# An antibody Fv against a Peptoniphilus FeS cluster biogenesis domain-containing protein

Target sequence: MRIDSLALKYLHENSIDYIVIKSTMDIQFLGCACGGGTEAKIVPVVEEGRGEFKDSSKFILEVIDNINVYIGKSILNNLDDNSEVSVESKFFKKKLVVKNFKSEVLNKI

Starting Fv, numbered sequentially along its heavy (H:) and light (L:) chains: VH: EVQLVESGGGLVKPGGSLKLSCAASGFTFSNRRMSWVRQTPEKRLEWVAMINSDGSEKYYPDSVKGRFTISRDNAKNTLYLQMSSLRSEDTAMYYCARGYFGLPNDYWGQGTLVTVSA VL: DIQMTQSPASQSASLGESVTITCLASQTVGLKIAWYQQKPGKSPQLLIYAAKALQDGVPSRFSGSGSGTKFSFKISSLQAEDFVSYYCQQTSPRSYTFGGGTKLEIK

Predicted structure:
Amino acid sequence: MRIDSLALKYLHENSIDYIVIKSTMDIQFLGCACGGGTEAKIVPVVEEGRGEFKDSSKFILEVIDNINVYIGKSILNNLDDNSEVSVESKFFKKKLVVKNFKSEVLNKI
Amino acid sequence: EVQLVESGGGLVKPGGSLKLSCAASGFTFSNRRMSWVRQTPEKRLEWVAMINSDGSEKYYPDSVKGRFTISRDNAKNTLYLQMSSLRSEDTAMYYCARGYFGLPNDYWGQGTLVTVSA
Amino acid sequence: DIQMTQSPASQSASLGESVTITCLASQTVGLKIAWYQQKPGKSPQLLIYAAKALQDGVPSRFSGSGSGTKFSFKISSLQAEDFVSYYCQQTSPRSYTFGGGTKLEIK
Repeated sequence: MRIDSLALKYLHENSIDYIVIKSTMDIQFLGCACGGGTEAKIVPVVEEGRGEFKDSSKFILEVIDNINVYIGKSILNNLDDNSEVSVESKFFKKKLVVKNFKSEVLNKI
Repeated sequence: EVQLVESGGGLVKPGGSLKLSCAASGFTFSNRRMSWVRQTPEKRLEWVAMINSDGSEKYYPDSVKGRFTISRDNAKNTLYLQMSSLRSEDTAMYYCARGYFGLPNDYWGQGTLVTVSA
Repeated sequence: DIQMTQSPASQSASLGESVTITCLASQTVGLKIAWYQQKPGKSPQLLIYAAKALQDGVPSRFSGSGSGTKFSFKISSLQAEDFVSYYCQQTSPRSYTFGGGTKLEIK
């Protein structure tokens, strides 16, 4: 896993000591003229923190460019060495995201 | 449960070739960085090849570069090491090892012995 | 390639004592250091990664420290099963280099 230069600059400028990568469910409605469907998939969420991350038993630690990156054990199969932490700007707000995350499509339920 | 099972070792003469295989099960092989690591009779551990999850990047130390080729077949969950121009110093136990995309080898197979002797 | 110099090559100690093993990297590796235990006739087992993080199931008597080029691995309150071999490894993305190993022997 990598951190891109813009994300690294963002982390340093905001004095962020660690990041946490975990998952959430994203539900999308697939529109079509024949009737839409629903698609549920697992997407990454990046949280930021300062100081010490104390509740780490469900996470592994990867140190990238001197940033502590805590990765949820449940999503290790959704990541590989080409996955990358980057930053997006929306509505004058910056948000950390993960590129090249291998999302699972959870049909039904 | 995770399993890595190496095969293809044996006795070979100097200048010969061998192809090692590693059968993987119990995890998503296609998401993992894989490595071959050897242990010499003197008990030194030497990394000899590394391949990323999709096989697009391969890395070798200078000691084996040009002689060894790592490859993978993600459809068959199998890792390979093609060894050529073998030398006596290549005599070792060869381990298949799994990485956690950017982490060190968290699981190792039991190894396959390669002996290079006249 | 990054060279790893591990010391000592062998160490004697008694049950209940503490030992420290050192690895020096030929250039900075940040915190990208792992420590392995190898029992006779077995493959290496990961104990510590990211210089100080314990692998799941590893007893807390094992610890790691250091950054940059100098790293230490400590075993506190030695148990009988700890008198085996230990290796450090640098884990840079493009190369994995091992230290020469340390054999720990009971006094």

Nothing was measured in a lab, so every structure and outcome here is a computed prediction.

## The heavy-chain loops

We begin with a mutant that combined H:p.Thr28Asn and H:p.Arg33Trp, both in CDR-H1. H:Thr28 had rested against target Asn77, and H:Arg33 had formed a salt bridge with target Asp81. The predicted grip on the target loosened relative to the starting design, which remained the current lead. No reliable pose emerged. Tryptophan cannot replace arginine's charge, a plausible cost, although either mutation could have been responsible.

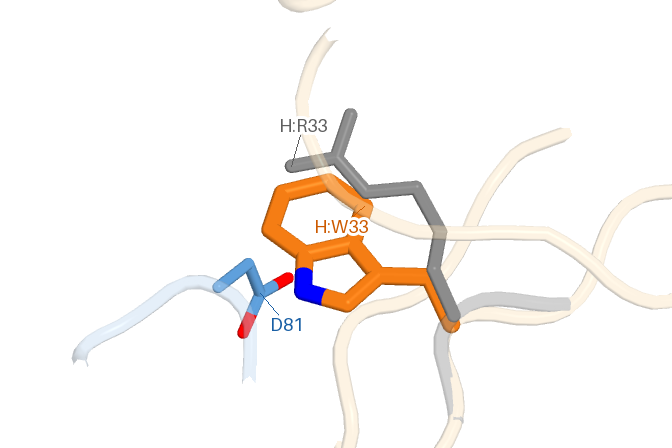
H:p.Arg33Trp near target Asp81, laid onto the earlier design's pose, with the old side chain gray, the new one orange and target residues blue. The close-ups each come from a single predicted structure, whose polar contacts are dashed; a bond that most other predictions lack is treated as absent in the text.

In CDR-H3, H:p.Tyr100Phe came with H:p.Phe101Lys. The tyrosine had packed against target Ile60 and Leu76, and the phenylalanine against target Met1, Glu62, Ile71, Leu79, Asp80 and Asp81. For predicted binding, the pair was detrimental, and the pose was uncertain. Perhaps lysine's charge suited this partly hydrophobic patch poorly, or perhaps the tyrosine hydroxyl was missed.

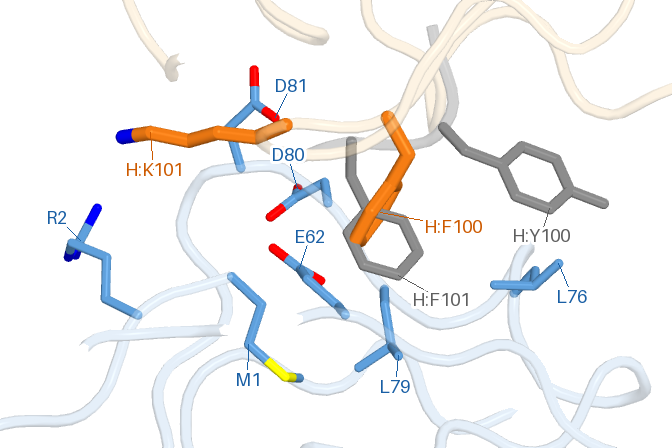
H:p.Tyr100Phe and H:p.Phe101Lys with target residues including Met1, Glu62, Leu76 and Asp80.

H:p.Asp54Phe changed a CDR-H2 residue that had only grazed target Asn82. With it included, the binder was expected to underperform the current lead. It could not be placed with confidence, and so faint an original contact explained little.

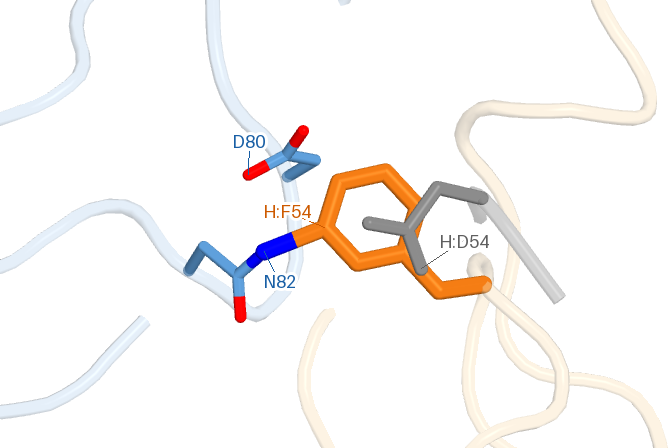
H:p.Asp54Phe beside target Asp80 and Asn82.

## The light chain and CDR-H1

Over in CDR-L2, L:p.Asp56Ser replaced the salt-bridge partner of target Lys73. Predicted affinity was compromised, and no dependable pose was found. Serine is short and neutral, so the lost charge pairing was the likely cause.

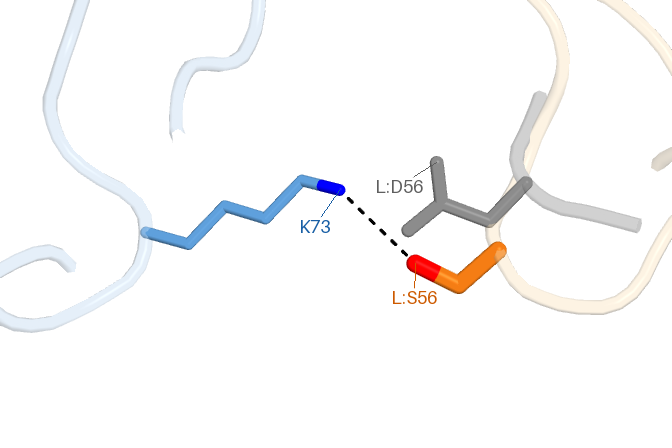
L:p.Asp56Ser beside target Lys73.

L:p.Leu31Phe altered a CDR-L1 residue that had leaned on target Val63. After this mutation, the model showed a loss in affinity relative to the current lead and left the pose unresolved. Both side chains are hydrophobic, so shape may have mattered: a rigid ring need not fit where a branched leucine does.

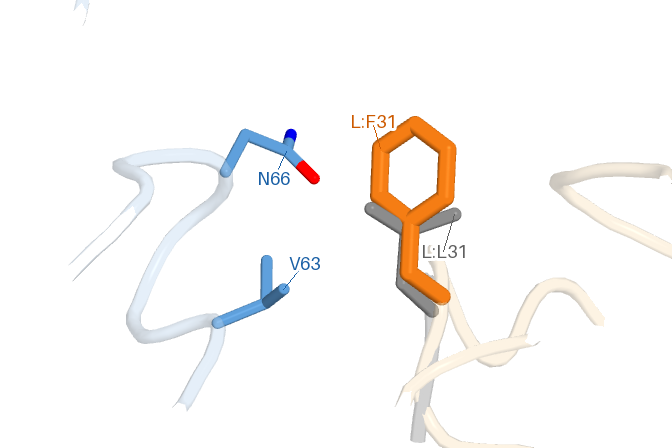
L:p.Leu31Phe near target Val63 and Asn66.

Back in CDR-H1 came H:p.Asn31Asp. The asparagine had hydrogen-bonded to target Lys102 and to the backbone of target Asn77. The computed outcome was a loss of binding, without a trustworthy pose. A negative charge might seem to suit a nearby lysine, but aspartate lacks asparagine's donor group, which the target backbone may have needed.

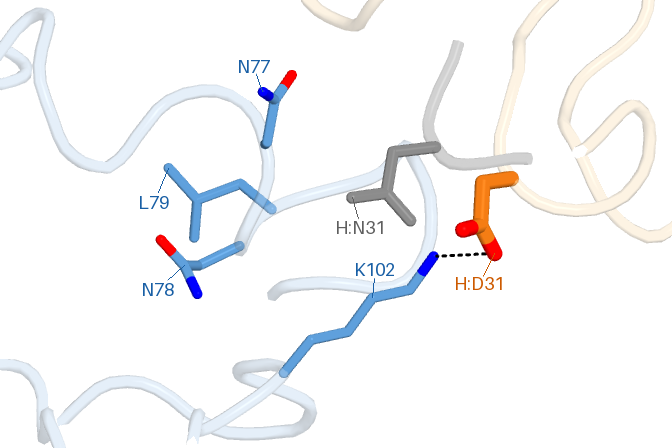
H:p.Asn31Asp among target Asn77, Asn78, Leu79 and Lys102.

L:p.Ala50Met lengthened a CDR-L2 side chain that had sat against Leu61 on a target strand. The modelled grip loosened, and the binder's placement was unclear. Alanine may already have filled the available room.

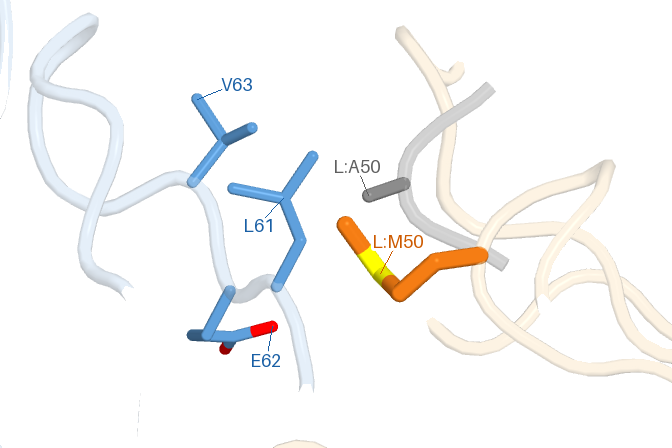
L:p.Ala50Met beside target Leu61, Glu62 and Val63.

L:p.Ala50Tyr put an aromatic ring at that same contact with target Leu61. For binding, it was predicted to be detrimental, again with no firm pose. A flexible chain and a flat ring had now fared alike, suggesting that size was the obstacle.

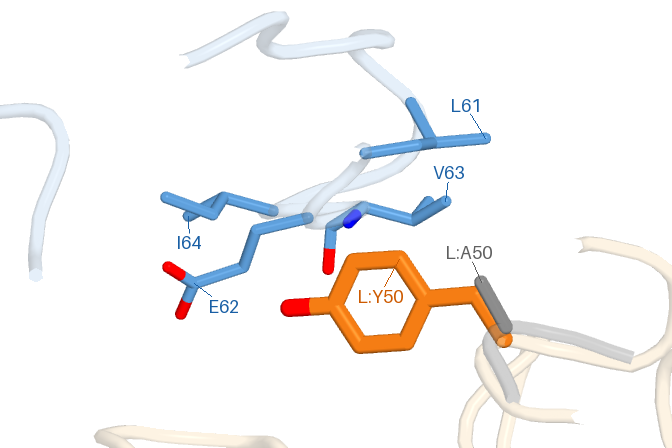
L:p.Ala50Tyr laid onto the earlier design's pose, near target Leu61 through Ile64.

In CDR-L1, L:p.Lys32Asn replaced a lysine that had hydrogen-bonded to the backbone of target Val63. As long as it was included, the binder was predicted to trail the current lead, which was still the starting design. The pose was unreliable. Asparagine can donate hydrogen bonds too, but it probably lacked the reach.

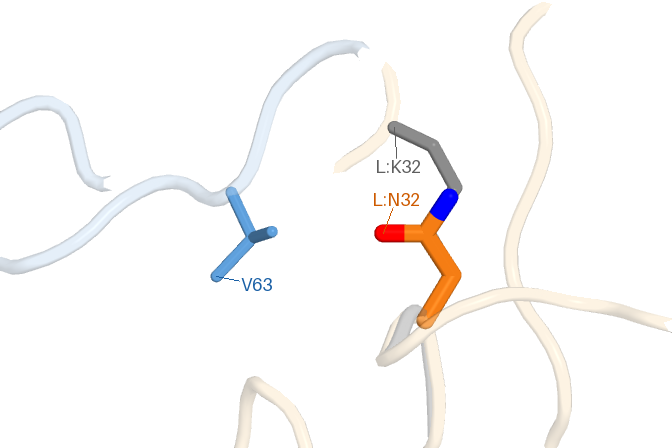
L:p.Lys32Asn laid onto the earlier design's pose, near target Val63.

## CDR-H3 and the surrounding loops

H:p.Phe101Leu came on its own, replacing the ring that had lain against target Met1, Glu62, Ile71, Leu79, Asp80 and Asp81. Predicted affinity improved, and this mutant became the current lead. Leucine kept only the contacts with target Met1, Glu62 and Asp80. Notice that touching more of the target had not meant a better prediction. A smaller side chain that stayed hydrophobic may have let the loop settle more easily.

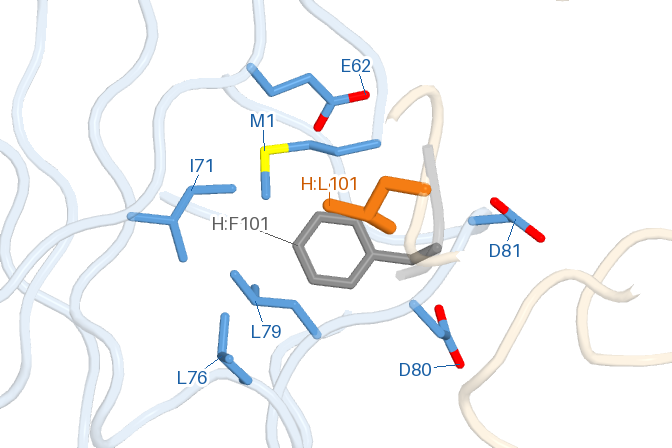
H:p.Phe101Leu with target residues including Met1, Glu62, Ile71, Leu79 and Asp80.

On that background, H:p.Asn52Arg and H:p.Ser53Thr changed two neighbours in CDR-H2. H:Asn52 had packed against target Asp81, and the backbone of H:Ser53 had hydrogen-bonded to the same residue. After these mutations, the binder showed a large predicted loss in affinity and had no convincing pose. Both added bulk, which may have crowded that target loop, but their effects could not be separated.

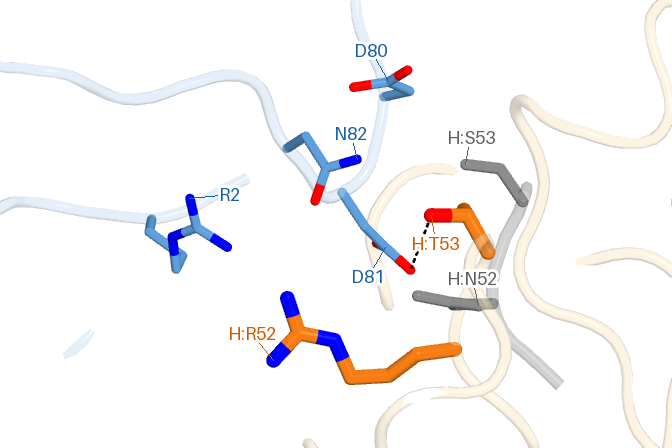
H:p.Asn52Arg and H:p.Ser53Thr near target Asp80, Asp81 and Asn82.

In CDR-H1, H:p.Thr28Ile was paired with H:p.Asn31Arg. In the current lead, H:Thr28 had only brushed target Asn77, and H:Asn31 had made just glancing contact with target Asn77, Leu79, Asp80 and Lys102. The outcome was a predicted gain in binding, and both mutations were carried forward. Isoleucine packed against target Asn77, while arginine hydrogen-bonded to that residue's backbone and lay against both Asn77 and Lys102. A long donor at H:31 made sense given the earlier aspartate result, though neither mutation could be credited alone.

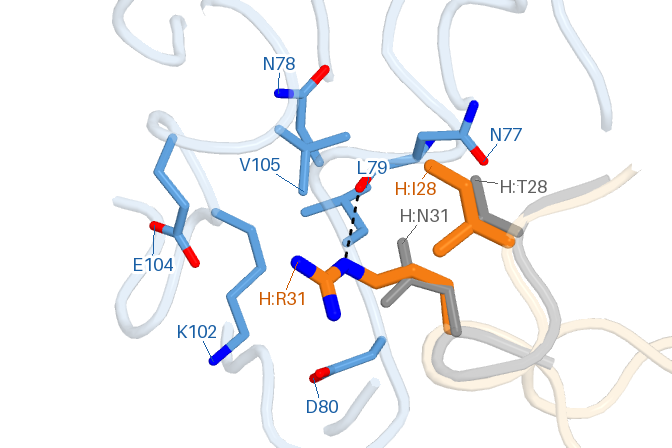
H:p.Thr28Ile and H:p.Asn31Arg with target residues including Asn77, Asn78 and Lys102.

H:p.Ser53Arg changed the CDR-H2 serine whose backbone had bonded to target Asp81. The predicted grip loosened sharply, and no credible pose remained. A positive charge looks attractive beside an aspartate, but this large side chain may have displaced the backbone that made the bond.

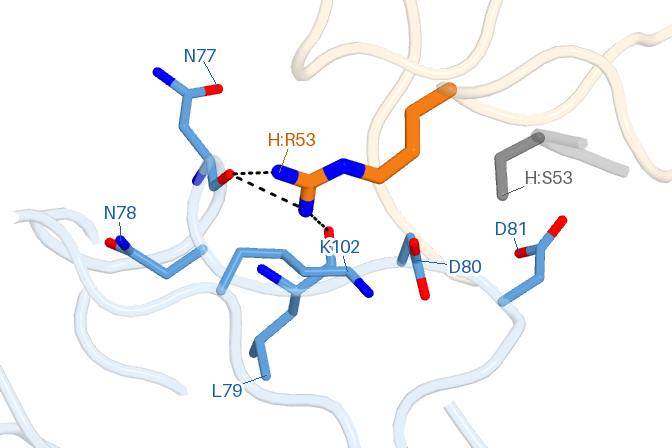
H:p.Ser53Arg near target residues including Asp80, Asp81 and Lys102.

H:p.Tyr100Lys and L:p.Leu31Lys put a lysine into each chain. H:Tyr100 had packed against target Ile60 and Leu76 and hydrogen-bonded to the Leu76 backbone, while L:Leu31 had touched target Val63. For modelled binding, the pair was strongly detrimental, leaving the pose in doubt. Each mutation brought charge to a hydrophobic contact, so either or both could have done the damage.

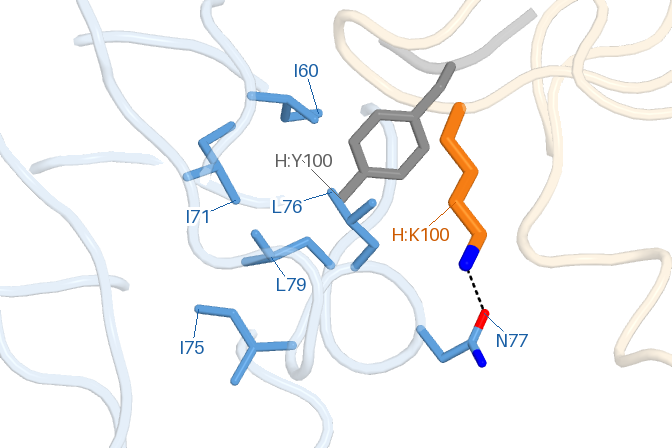
H:p.Tyr100Lys near target residues including Ile60, Ile71 and Leu76.

H:p.Leu103Phe enlarged the CDR-H3 residue that had nestled against target Ile60 and Glu62. With it included, the binder was expected to fall far behind the current lead, and it found no well-defined pose. The ring was probably too broad or rigid for the space against this strand.

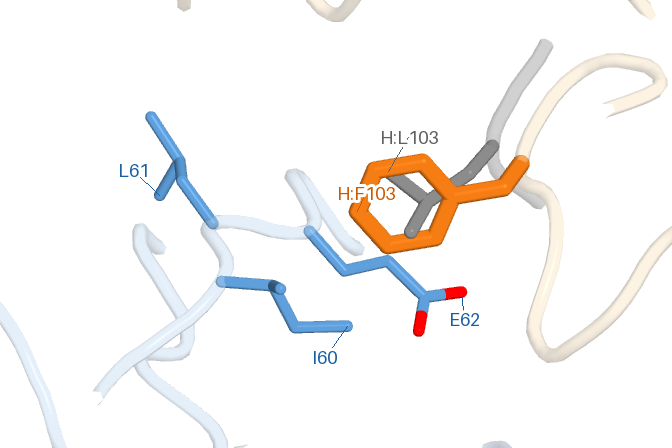
H:p.Leu103Phe beside target Ile60, Leu61 and Glu62.

## CDR-H2 and target Asp81

H:p.Ser53Ile placed a branched, uncharged side chain at the backbone contact with target Asp81. Predicted affinity was severely compromised, and the pose could not be trusted. Threonine in a double mutant, then arginine and isoleucine alone, had all accompanied large losses here. Their chemistry differs, but all are bigger than serine, which pointed to a tight space.

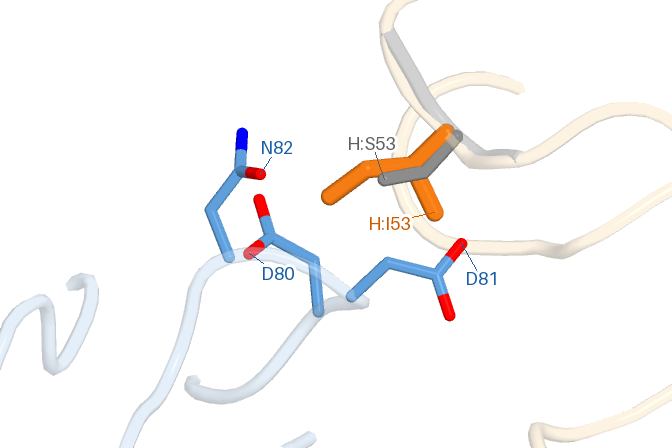
H:p.Ser53Ile laid onto the earlier design's pose, near target Asp80, Asp81 and Asn82.

Next door, H:p.Asn52His replaced the asparagine that had packed against target Asp81. After this mutation, the binder showed a large predicted gain in affinity and became the current lead. Histidine packed against the same aspartate. Elsewhere, L:Lys32 gained a salt bridge with target Glu62, while H:Leu101 lost its contact with that glutamate. The compact ring may have seated the whole Fv a little differently, since the local contact alone did not explain the gain.

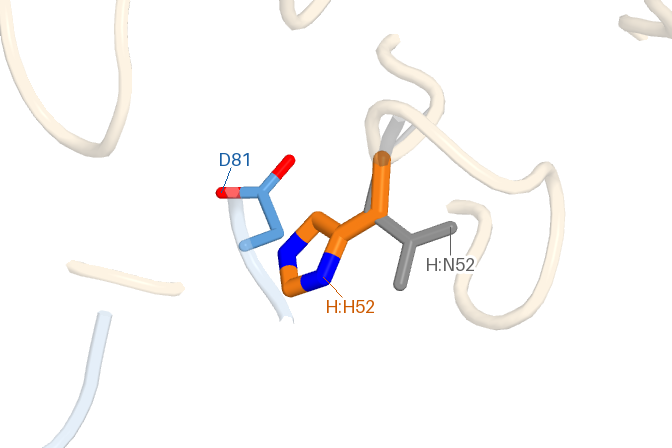
H:p.Asn52His beside target Asp81.

H:p.His52Arg then came with L:p.Pro93Gly. The histidine had rested on target Asp81, whereas the CDR-L3 proline had made no steady contact with the target. The computed outcome was a loss of binding, so neither mutation was kept. Arginine still packed against target Asp81 and added hydrogen bonds to its backbone and to target Asn82, while glycine made no lasting contact. The new bonds did not account for the loss. Arginine may have fitted less well than histidine, or glycine may have made CDR-L3 too flexible.

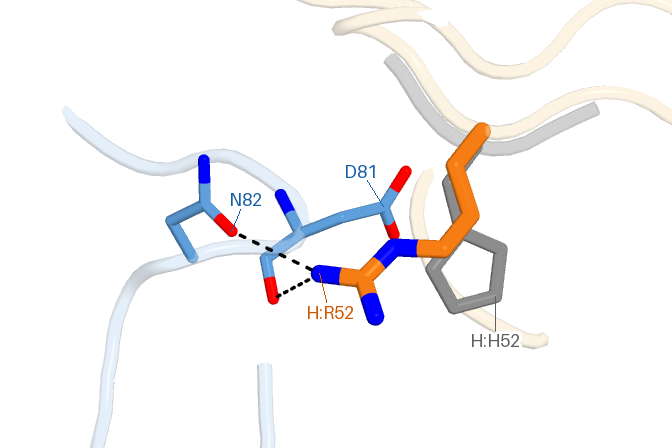
H:p.His52Arg beside target Asp81 and Asn82.

## The interface as a whole

The best design carried H:p.Thr28Ile, H:p.Asn31Arg, H:p.Asn52His and H:p.Phe101Leu. It was predicted to bind far better than the starting Fv, and its interface was modelled with confidence.

Its sequence: VH: EVQLVESGGGLVKPGGSLKLSCAASGFIFSRRRMSWVRQTPEKRLEWVAMIHSDGSEKYYPDSVKGRFTISRDNAKNTLYLQMSSLRSEDTAMYYCARGYLGLPNDYWGQGTLVTVSA VL: DIQMTQSPASQSASLGESVTITCLASQTVGLKIAWYQQKPGKSPQLLIYAAKALQDGVPSRFSGSGSGTKFSFKISSLQAEDFVSYYCQQTSPRSYTFGGGTKLEIK

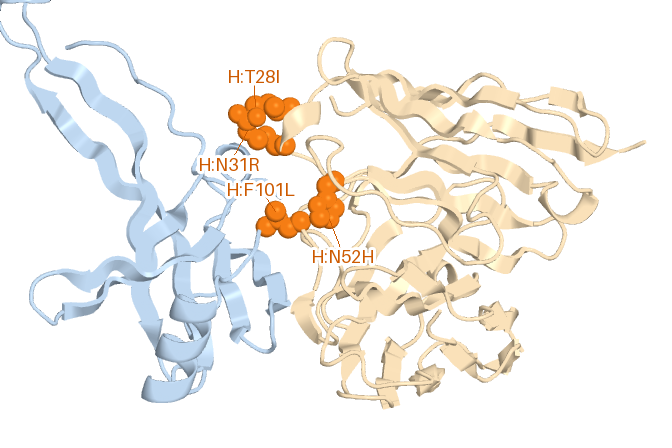
The whole final complex, with the target pale blue, the binder pale orange and the side chains that differ from the start as orange spheres.

So what did this target want? At the loop holding target Asp81, the predictions favored the positive charge of H:Arg33, the compact ring of H:His52 and the small H:Ser53, which hydrogen-bonded to both the backbone and side chain of that aspartate. Beside them, H:Asp54 supplied a polar partner for target Asn82.

At the target's helical Leu76 and Asn77, they favored H:Tyr100, able both to pack and to hydrogen-bond, and the combination of hydrophobic H:Ile28 with the long donor H:Arg31. Against target Met1 and Asp80, they preferred leucine to phenylalanine at H:101.

Along the target strand from Ile60 to Val63, they favored modest hydrophobic side chains at H:Leu103, L:Leu31 and L:Ala50, accompanied by packing from the framework residue L:Tyr49 and a backbone hydrogen bond from H:Gly102. Charge was best matched to a partner, as with L:Lys32 at target Glu62 and L:Asp56 at target Lys73.

The predictions argued against extra bulk at H:53 and L:50, phenylalanine at H:54, H:103 or L:31, aspartate at H:31, and giving up the charged side chains at L:32 and L:56. Less certainly, because those mutations came in pairs, they also discouraged replacing H:Arg33, putting arginine at H:52 and placing lysine in the hydrophobic contacts.